Side-chain substitutions in a minibinder against a bacterial TfoX domain protein

The target was a bacterial TfoX N-terminal domain-containing protein.

Target sequence: MIEVKVNPYRDKLESLLKKVRPRLSSTHNLEFKKCFGAVAGYVNGNIFISCGKFGVALKLPPEALAMLFKEKGVKPLKYFPNGHVKKEYAVLSQHILNEPARLKKLVNKSIKFSQK

Starting binder sequence: NKEEEEFFSKADYLIDAVHRDPESISLREEFLRVIESFLNYAISEYRENYDSMSPKRRRYLKALIKDAKEFEKGLKEKIEKLKEAAAAQ

Folding the sequences together gives this model.
């Protein structure tokens, strides 16, 4: 039996991805890596998602970010509270996390954006 | 305030760099030097100018030092693991 190291952020990302079942081809390699006290998700070596103290953040194109930031509870991503905003990311609200169909569309868009 | 902005600017760049190359020991070592340099400044500023700081500035700087120390610890731990992995090959 292989003992799996427990990381709540990795578990949260794995659970999210199992729930939304993003569109991944056989050529897509999904990996998770610890970075800066968070866990980042990668497809083919390109980060698209991160989970940490800040919540769940998706890397998204500008038009998707503009729409998301109009919603209550969506926040910019900061690794330091008064530091620089990571411009390509949005921290998702609990409402969005609880809408599987919408979340799936956003995750698919994020994976596609990360491959550019 | 200049020291803080320089730190945030360097950190912003290095976070992106590490995300693109997450196994890089050298990028994490560069980040560690940036954080340690900032911590030396920030701790000295806090200690030497405590009495002249507003209560709001004291709380802010103390919290920032704490966050930077947590980042430093995480970088050191990951560098150690990456070096152990490299030595095993």
């Amino acid at each position: 039996m292989i003992e799996v190291k427990v990381n709540p952020y990795r578990d949260k990302l794995e659970s999210l991805l199992k729930k939304v079942r993003p569109r991944l081809s056989s050529t897509h390699n999904l990996e998770f890596k610890k970075c800066f006290g968070a866990v980042a998700g990668y497809v083919n070596g390109n980060i698209f998602i991160s989970c940490g103290k800040f919540g769940v953040a998706l890397k998204l194109p500008p038009e998707a970010l503009a729409m998301l930031f109009k919603e209550k509870g969506v926040k910019p991503l900061k690794y330091f509270p008064n530091g620089h905003v990571k411009k390509e990311y949005a921290v998702l609200s609990q409402h969005i996390l609880n809408e599987p169909a919408r979340l799936k569309k956003l995750v698919n868009k994020s994976i596609k954006f990360s491959q550019k | 305030n200049k020291e803080e902005e320089e730190f945030f600017s360097k950190a912003d760049y290095l976070i992106d760099a590490v995300h693109r190359d997450p196994e890089s020991i050298s990028l994490r070592e560069e980040f560690l030097r940036v954080i340690e340099s900032f911590l030396n400044y920030a701790i000295s500023e806090y200690r030497e100018n405590y009495d002249s700081m507003s209560p709001k500035r004291r709380r802010y700087l103390k919290a920032l030092i704490k966050d930077a120390k947590e980042f430093e610890k995480g970088l050191k731990e990951k560098i150690e693991k990456l070096k152990e992995a490299a030595a095993a090959q």

Every structure and binding effect described here was computed, and none was measured.

The first mutant carried H19E in helix 1. Binder His19 lay against target Cys35, Phe36, Ile47 and Tyr79, and its backbone hydrogen-bonded to target Tyr42. The substitution was predicted to be strongly deleterious. No reliable complex emerged, perhaps because a flexible, charged glutamate was a poor replacement for a ring in this largely nonpolar patch.

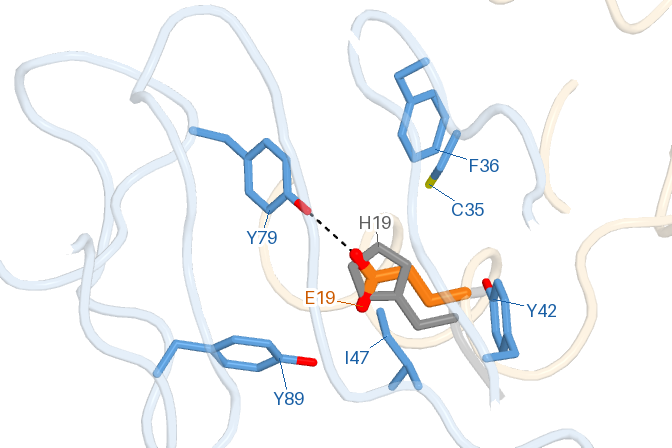
H19E near target Cys35, Phe36, Tyr42, Ile47 and Tyr79, with the old side chain gray, the new one orange and target residues blue. Only one of the repeated predictions is pictured each time, with dashes for its possible hydrogen bonds; only those that persist from model to model count as bonds in the text.

The next mutant combined F7I in helix 1 with R28E in helix 2. Binder Phe7 rested on target Phe80, while binder Arg28 only grazed target Lys34 and Cys35. The pair ranked far lower than the start. It could not be placed on the target with confidence, so no contacts showed which substitution was responsible.

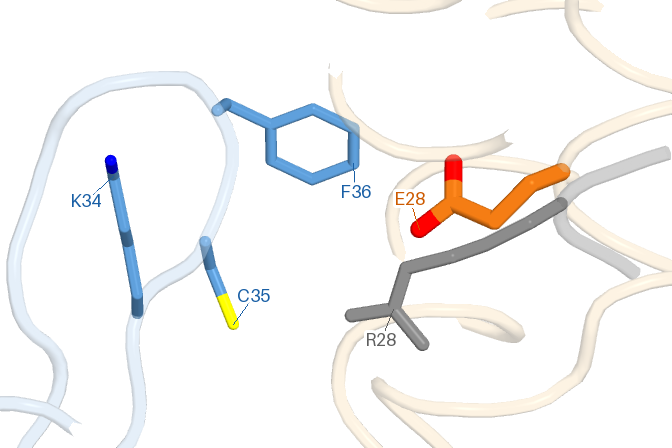
R28E with target Lys34, Cys35 and Phe36.

D12S changed binder Asp12 in helix 1, which touched target His84 and held target Lys86 through a salt bridge and a backbone hydrogen bond. The mutant was a much poorer predicted binder. The serine kept none of these contacts and merely brushed target Gly37. It was probably too short to engage the same partners.

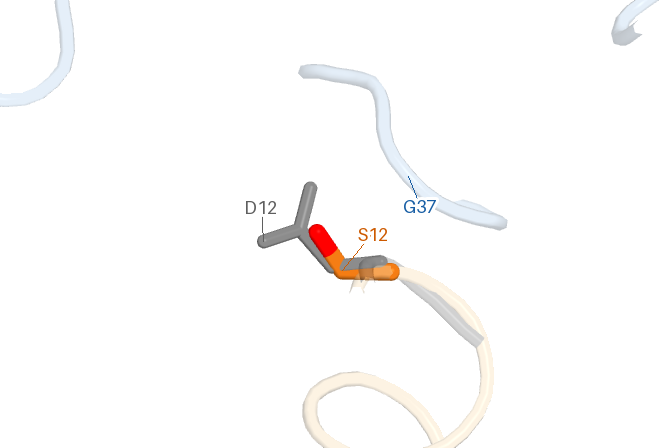
D12S with target Gly37, the old binder laid onto the new pose.

F71L altered helix 3, where binder Phe71 met the rings of target Phe36, Tyr79 and Phe80. This mutant underperformed the start in silico. The leucine still reached both phenylalanines but lost the tyrosine, suggesting that spanning this aromatic cluster took a broader side chain.

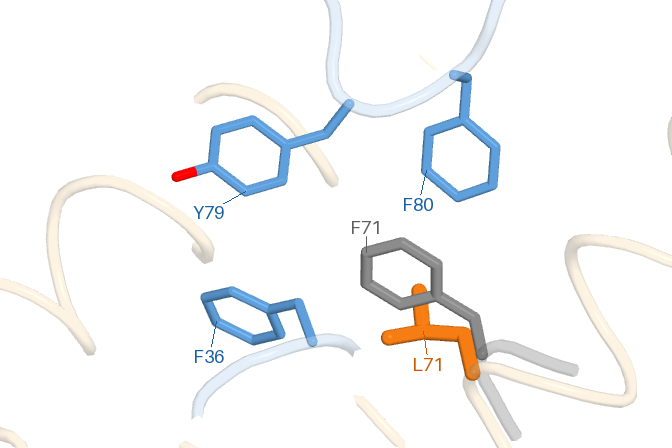
F71L with target Phe36, Tyr79 and Phe80.

F8N and L75M came together. Binder Phe8, in helix 1, lay along target Phe80, Asn82, Gly83 and His84, and binder Leu75, in helix 3, touched target Phe36. The combination was expected to hurt badly. The binder adopted a different pose, with the asparagine beside target Lys34 and the methionine on target Phe80. Either substitution could have unsettled the original arrangement.

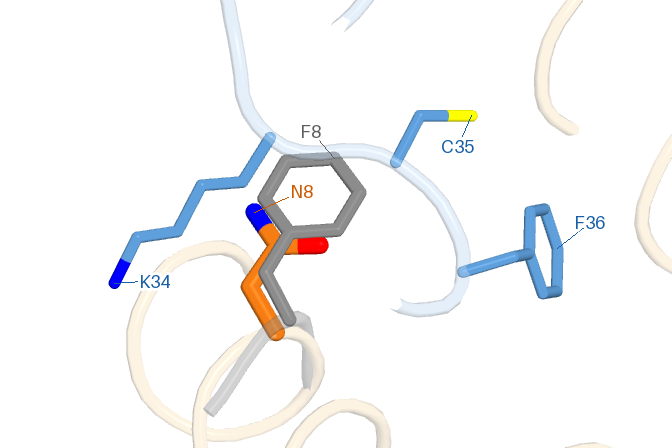
F8N with target Lys34, Cys35 and Phe36, the old binder laid onto the new pose.

H19E was then paired with F71Y, changing both the binder histidine beside target Cys35 and Ile47 and the binder ring in the aromatic cluster. The mutant ranked far below the start. The glutamate formed a salt bridge with target Lys86 and hydrogen bonds to target Tyr79 and Tyr89, while the new tyrosine kept the ring contacts and bonded to the backbone of target Tyr79. However, the pose shifted, and binder Asp12 lost its contact with target His84 and its backbone bond to Lys86. The added polar bonds apparently did not repay what was displaced.

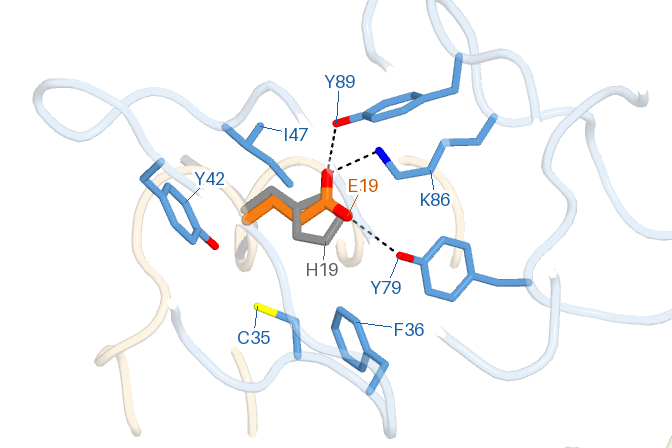
H19E with target Ile47, Tyr79, Lys86 and Tyr89.

Another mutant carried E23D and K81E. Binder Glu23, in the loop after helix 1, formed a salt bridge with target Lys33, and binder Lys81, in helix 3, sat near the like charge of target Lys34. The pair was predicted to be beneficial and became the best design so far. The aspartate preserved the first bridge, the new glutamate paired with target Lys34, and binder Arg28 gained a hydrogen bond to that lysine's backbone. Relief of repulsion was a plausible cause, although neither substitution was tested alone.

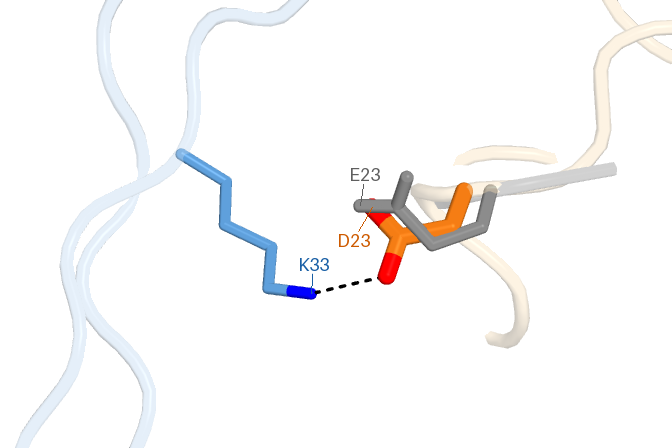
E23D with target Lys33.

On this new background came F8Y and I15V. Binder Phe8 contacted target Phe80, Asn82 and Gly83, and binder Ile15, further along helix 1, contacted target Phe36 and Tyr79. The result was a far poorer predicted binder. Both new residues kept those partners, and binder His19 lost target Cys35, a change too modest to explain the drop.

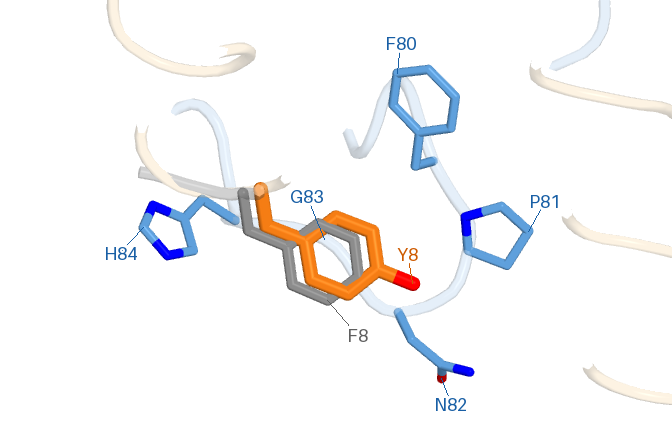
F8Y with target Phe80, Pro81, Asn82, Gly83 and His84.

I15R put arginine in place of the binder isoleucine against target Phe36 and Tyr79. It was predicted to be highly deleterious, and no dependable binding mode was found. A long, charged side chain probably fitted badly where a compact hydrophobic one had met the rings, especially with target Lys86 nearby.

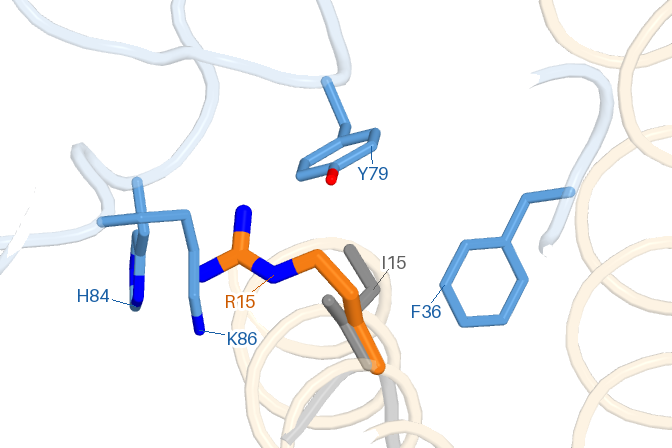
I15R with target Phe36, Tyr79, His84 and Lys86, the mutant laid onto the earlier design's pose.

D67A trimmed binder Asp67 in helix 3, which at this stage formed a salt bridge with target Lys53 and touched target Pro81. The mutant outperformed the best design so far in silico and was carried forward. The alanine settled against target Phe80. A small, helix-favoring nonpolar residue may have suited that ring's surroundings well enough to outweigh the lost bridge.

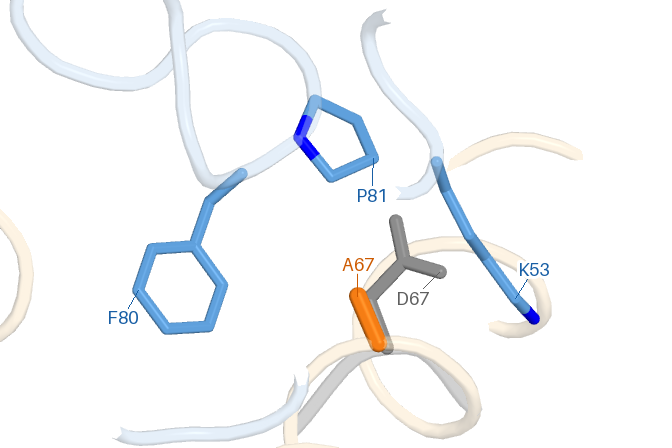
D67A with target Lys53, Phe80 and Pro81.

D16E and H19Y both changed helix 1. Binder Asp16 paired with target Lys86, and binder His19 lay against target Cys35, Phe36 and Ile47. The mutant ranked much lower. It docked differently, with the glutamate bridging to target Lys53 and the tyrosine against target Lys53, Phe80 and Pro81. One or both larger side chains may have been hard to accommodate in the original pose.

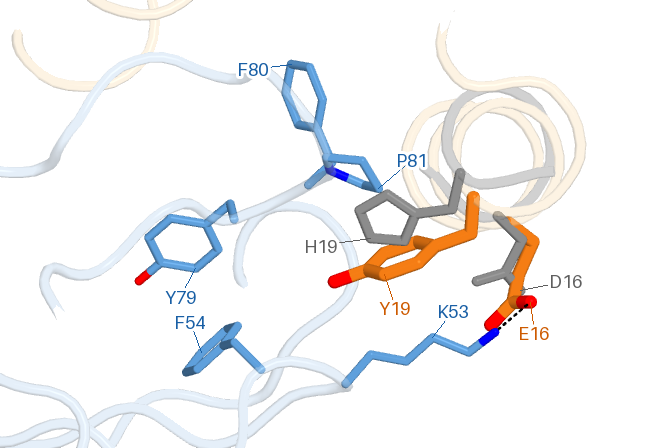
H19Y and D16E with target Lys53, Phe80 and Pro81, the old binder laid onto the new pose.

F7I with A11F moved a phenylalanine one turn along helix 1. Binder Phe7 leaned on target Phe80, which binder Ala11 scarcely reached. The exchange was expected to hurt greatly. The new phenylalanine did meet target Phe80, while the isoleucine had no lasting target contact. A ring arriving from another position was apparently no equivalent, though the two effects were not separated.

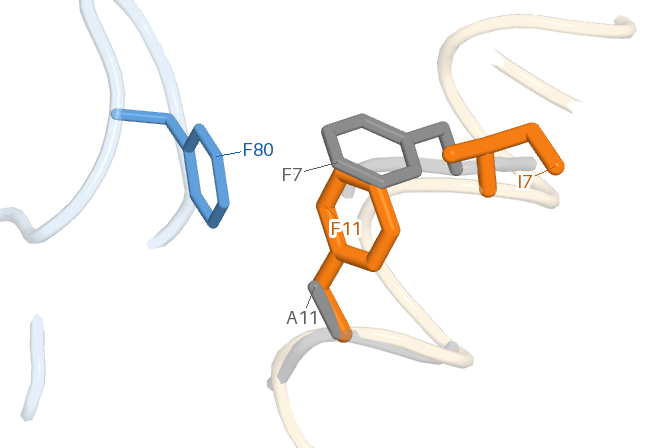
A11F and F7I with target Phe80.

V18W and G74N enlarged two binder residues: Val18 in helix 1, which touched target Phe36, and Gly74 in helix 3, which skimmed target Cys35, Phe36 and Gly37. The mutant underperformed by a wide margin in silico. The tryptophan contacted target Cys35 and Phe36, and the asparagine target Phe36 and Gly37. Binder His19 left target Phe36 and hydrogen-bonded to target Tyr79 and Tyr89, suggesting that the extra bulk crowded this loop.

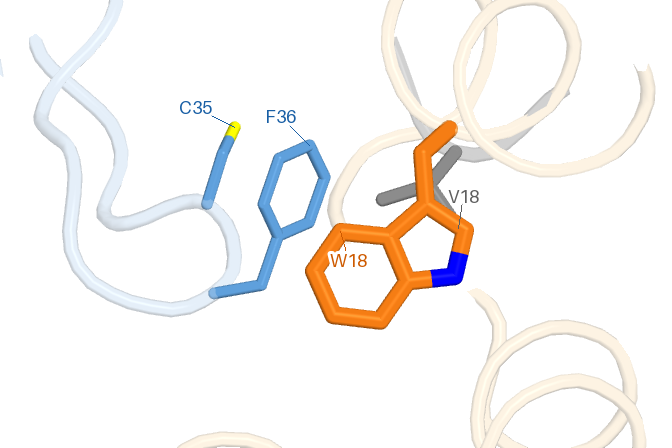
V18W with target Cys35 and Phe36.

K78E and E81Y were made together in helix 3. Binder Lys78 had only glancing contact with target Lys34 and Cys35, and binder Glu81 held its salt bridge to target Lys34. This mutant was a better predicted binder and became the best design so far. The new glutamate lay against target Lys34 and Cys35 and hydrogen-bonded to the backbone of target Phe36 and Gly37. The tyrosine found no stable partner, and binder Ala67 lost target Phe80. A carboxylate can accept hydrogen bonds from backbone amides as lysine cannot, which offered a likely but unisolated explanation.

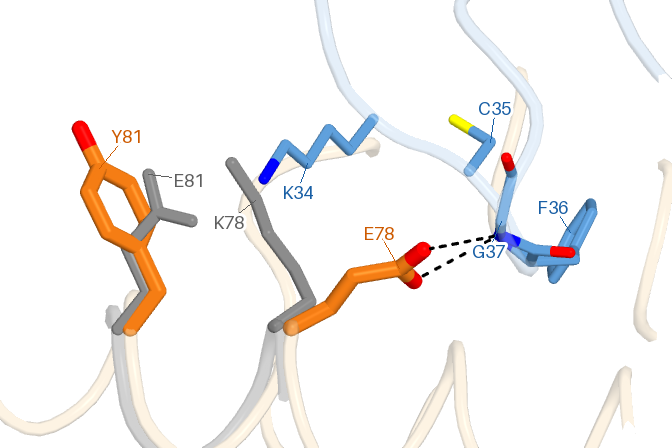
K78E and E81Y with target Lys34, Cys35, Phe36 and Gly37.

F8H and H19E followed, replacing the binder ring along target Phe80 and Asn82 to His84, and the binder histidine on target Cys35, Phe36 and Ile47. The pair was predicted to be deleterious. The new histidine touched only target Gly83. The glutamate gave up target Cys35 and Phe36 and formed salt bridges with target Lys59 and Lys86, while binder Asp12 lost its bonds to the latter. The two acids may have competed for one lysine.

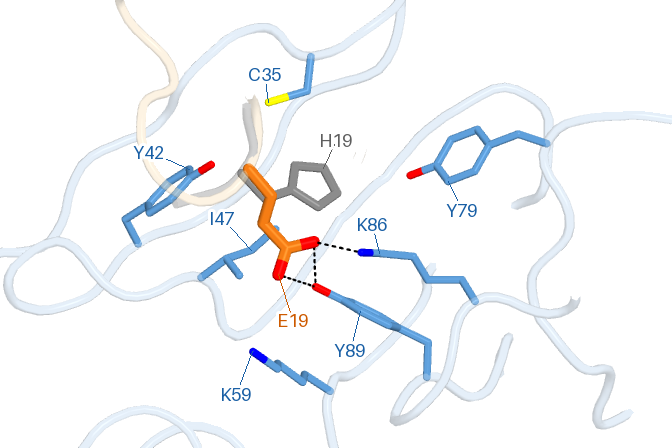
H19E with target Tyr42, Ile47, Lys59, Lys86 and Tyr89.

A68V enlarged binder Ala68 in helix 3, at the fringe of target Phe80. It was predicted to be neutral and was not kept. The valine reached that ring and binder Ala67 gained target Pro81, but binder Leu64 lost its hold on the ring, so the gains and loss seemed to cancel.

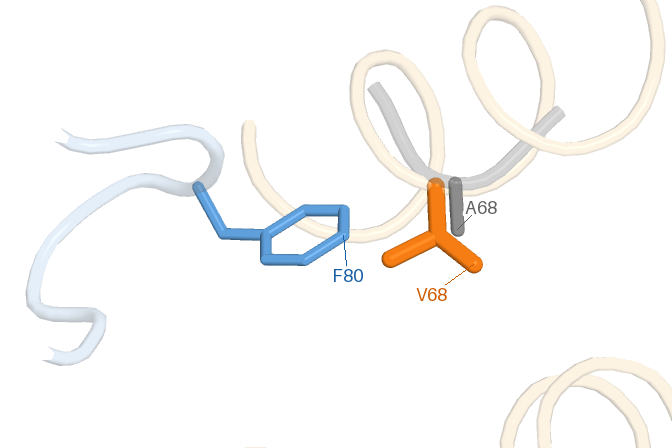
A68V with target Phe80.

E70L replaced binder Glu70, the helix 3 salt-bridge partner of target Lys53. The mutant ranked about level with the best design so far, which stayed in place. The leucine hardly reached the lysine, implying that the bridge contributed little, as is common for charge pairs exposed to water.

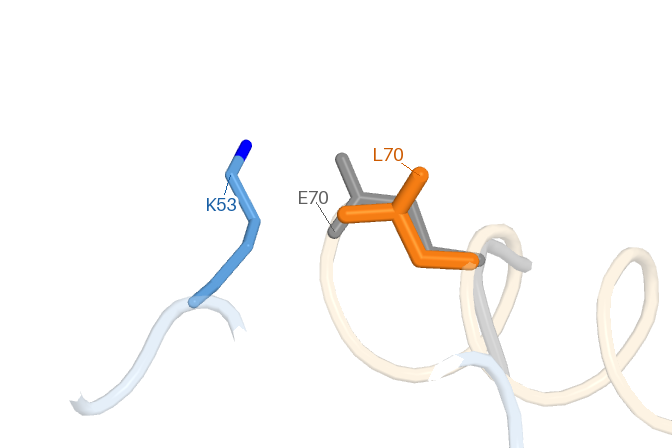
E70L with target Lys53.

F8D and L64A shrank two binder residues that met target Phe80: Leu64 in helix 3, and Phe8, which also lined target Asn82 to His84. Predicted binding was essentially unchanged, and neither was retained. The aspartate touched only target Gly83, and the alanine target Pro81. Binder Ala11 and Ala63 gained target Phe80 and Pro81 respectively, and binder Asp12 replaced binder Glu5 in hydrogen-bonding to target His84. These neighbors may have compensated for the missing bulk.

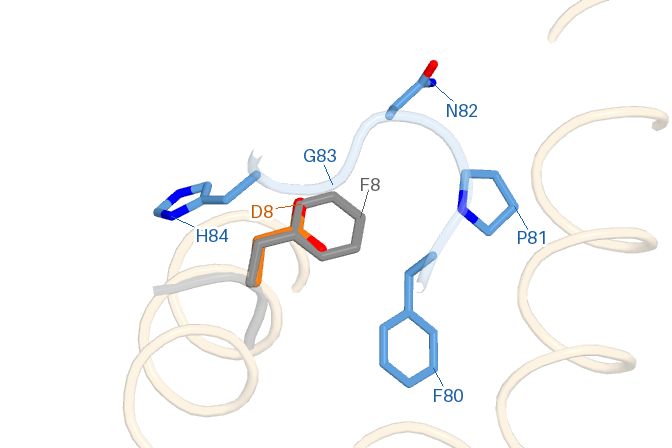
F8D with target Phe80, Pro81, Asn82, Gly83 and His84.

D12N removed the charge from binder Asp12, which touched target His84 and formed a salt bridge with target Lys86. The substitution was neutral in silico and was not adopted. The asparagine kept the histidine contact and the backbone bond, and replaced the bridge with a hydrogen bond. Set beside D12S, this suggested that reach and hydrogen bonding mattered more here than charge.

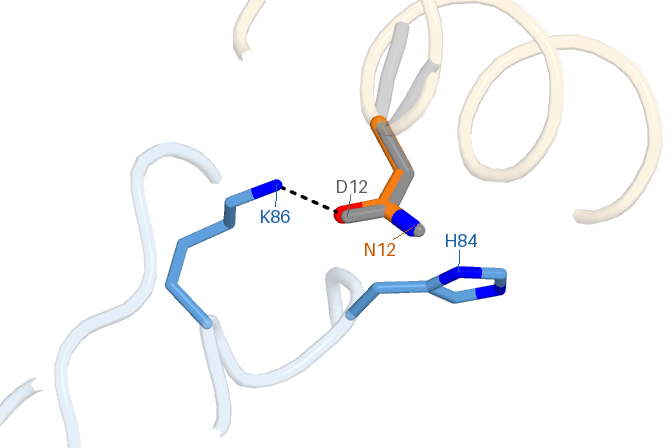
D12N with target His84 and Lys86.

The best design overall carried E23D, D67A, K78E and K81Y relative to the start. It ranked far higher than the start, and its interface was predicted with confidence.

Final binder sequence: NKEEEEFFSKADYLIDAVHRDPDSISLREEFLRVIESFLNYAISEYRENYDSMSPKRRRYLKALIKAAKEFEKGLKEEIEYLKEAAAAQ

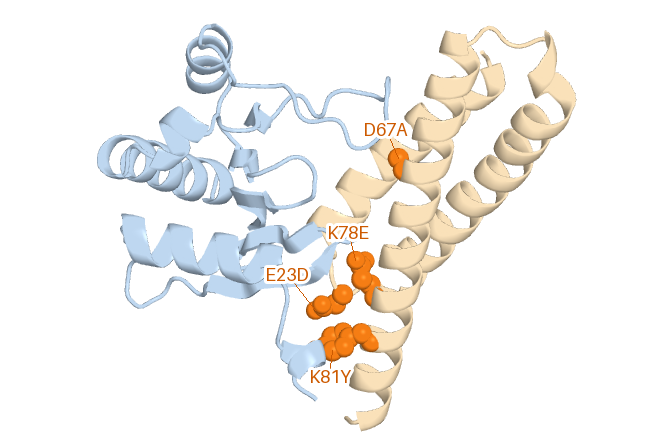
The final complex, with the target pale blue, the binder pale orange and side chains that differ from the start as orange spheres.

Taken together, the predictions favored a binder that covered target Phe36, Tyr79 and Phe80 with closely fitting nonpolar side chains. Single substitutions supported phenylalanine at binder position 71, a hydrophobic residue such as isoleucine at 15, and histidine over glutamate at 19. The case for binder Phe7 rested only on double mutants, and binder Phe8 was replaceable in one combination despite its broad contact.

Around this core, the predictions favored aspartate or asparagine at binder position 12, facing target His84 and Lys86, and alanine over aspartate at 67. Paired substitutions pointed to an acid at binder position 23 for target Lys33, glutamate at 78 for the backbone of target Phe36 and Gly37, and no lysine at 81 near target Lys34. Salt bridges to target Lys53 appeared dispensable.

The changes to avoid in the binder, by these predictions, were arginine at 15, glutamate at 19, serine at 12, leucine at 71, and added bulk at 18 and 74 together. New contacts tended not to help when they displaced those that binder Asp12 and His19 already made.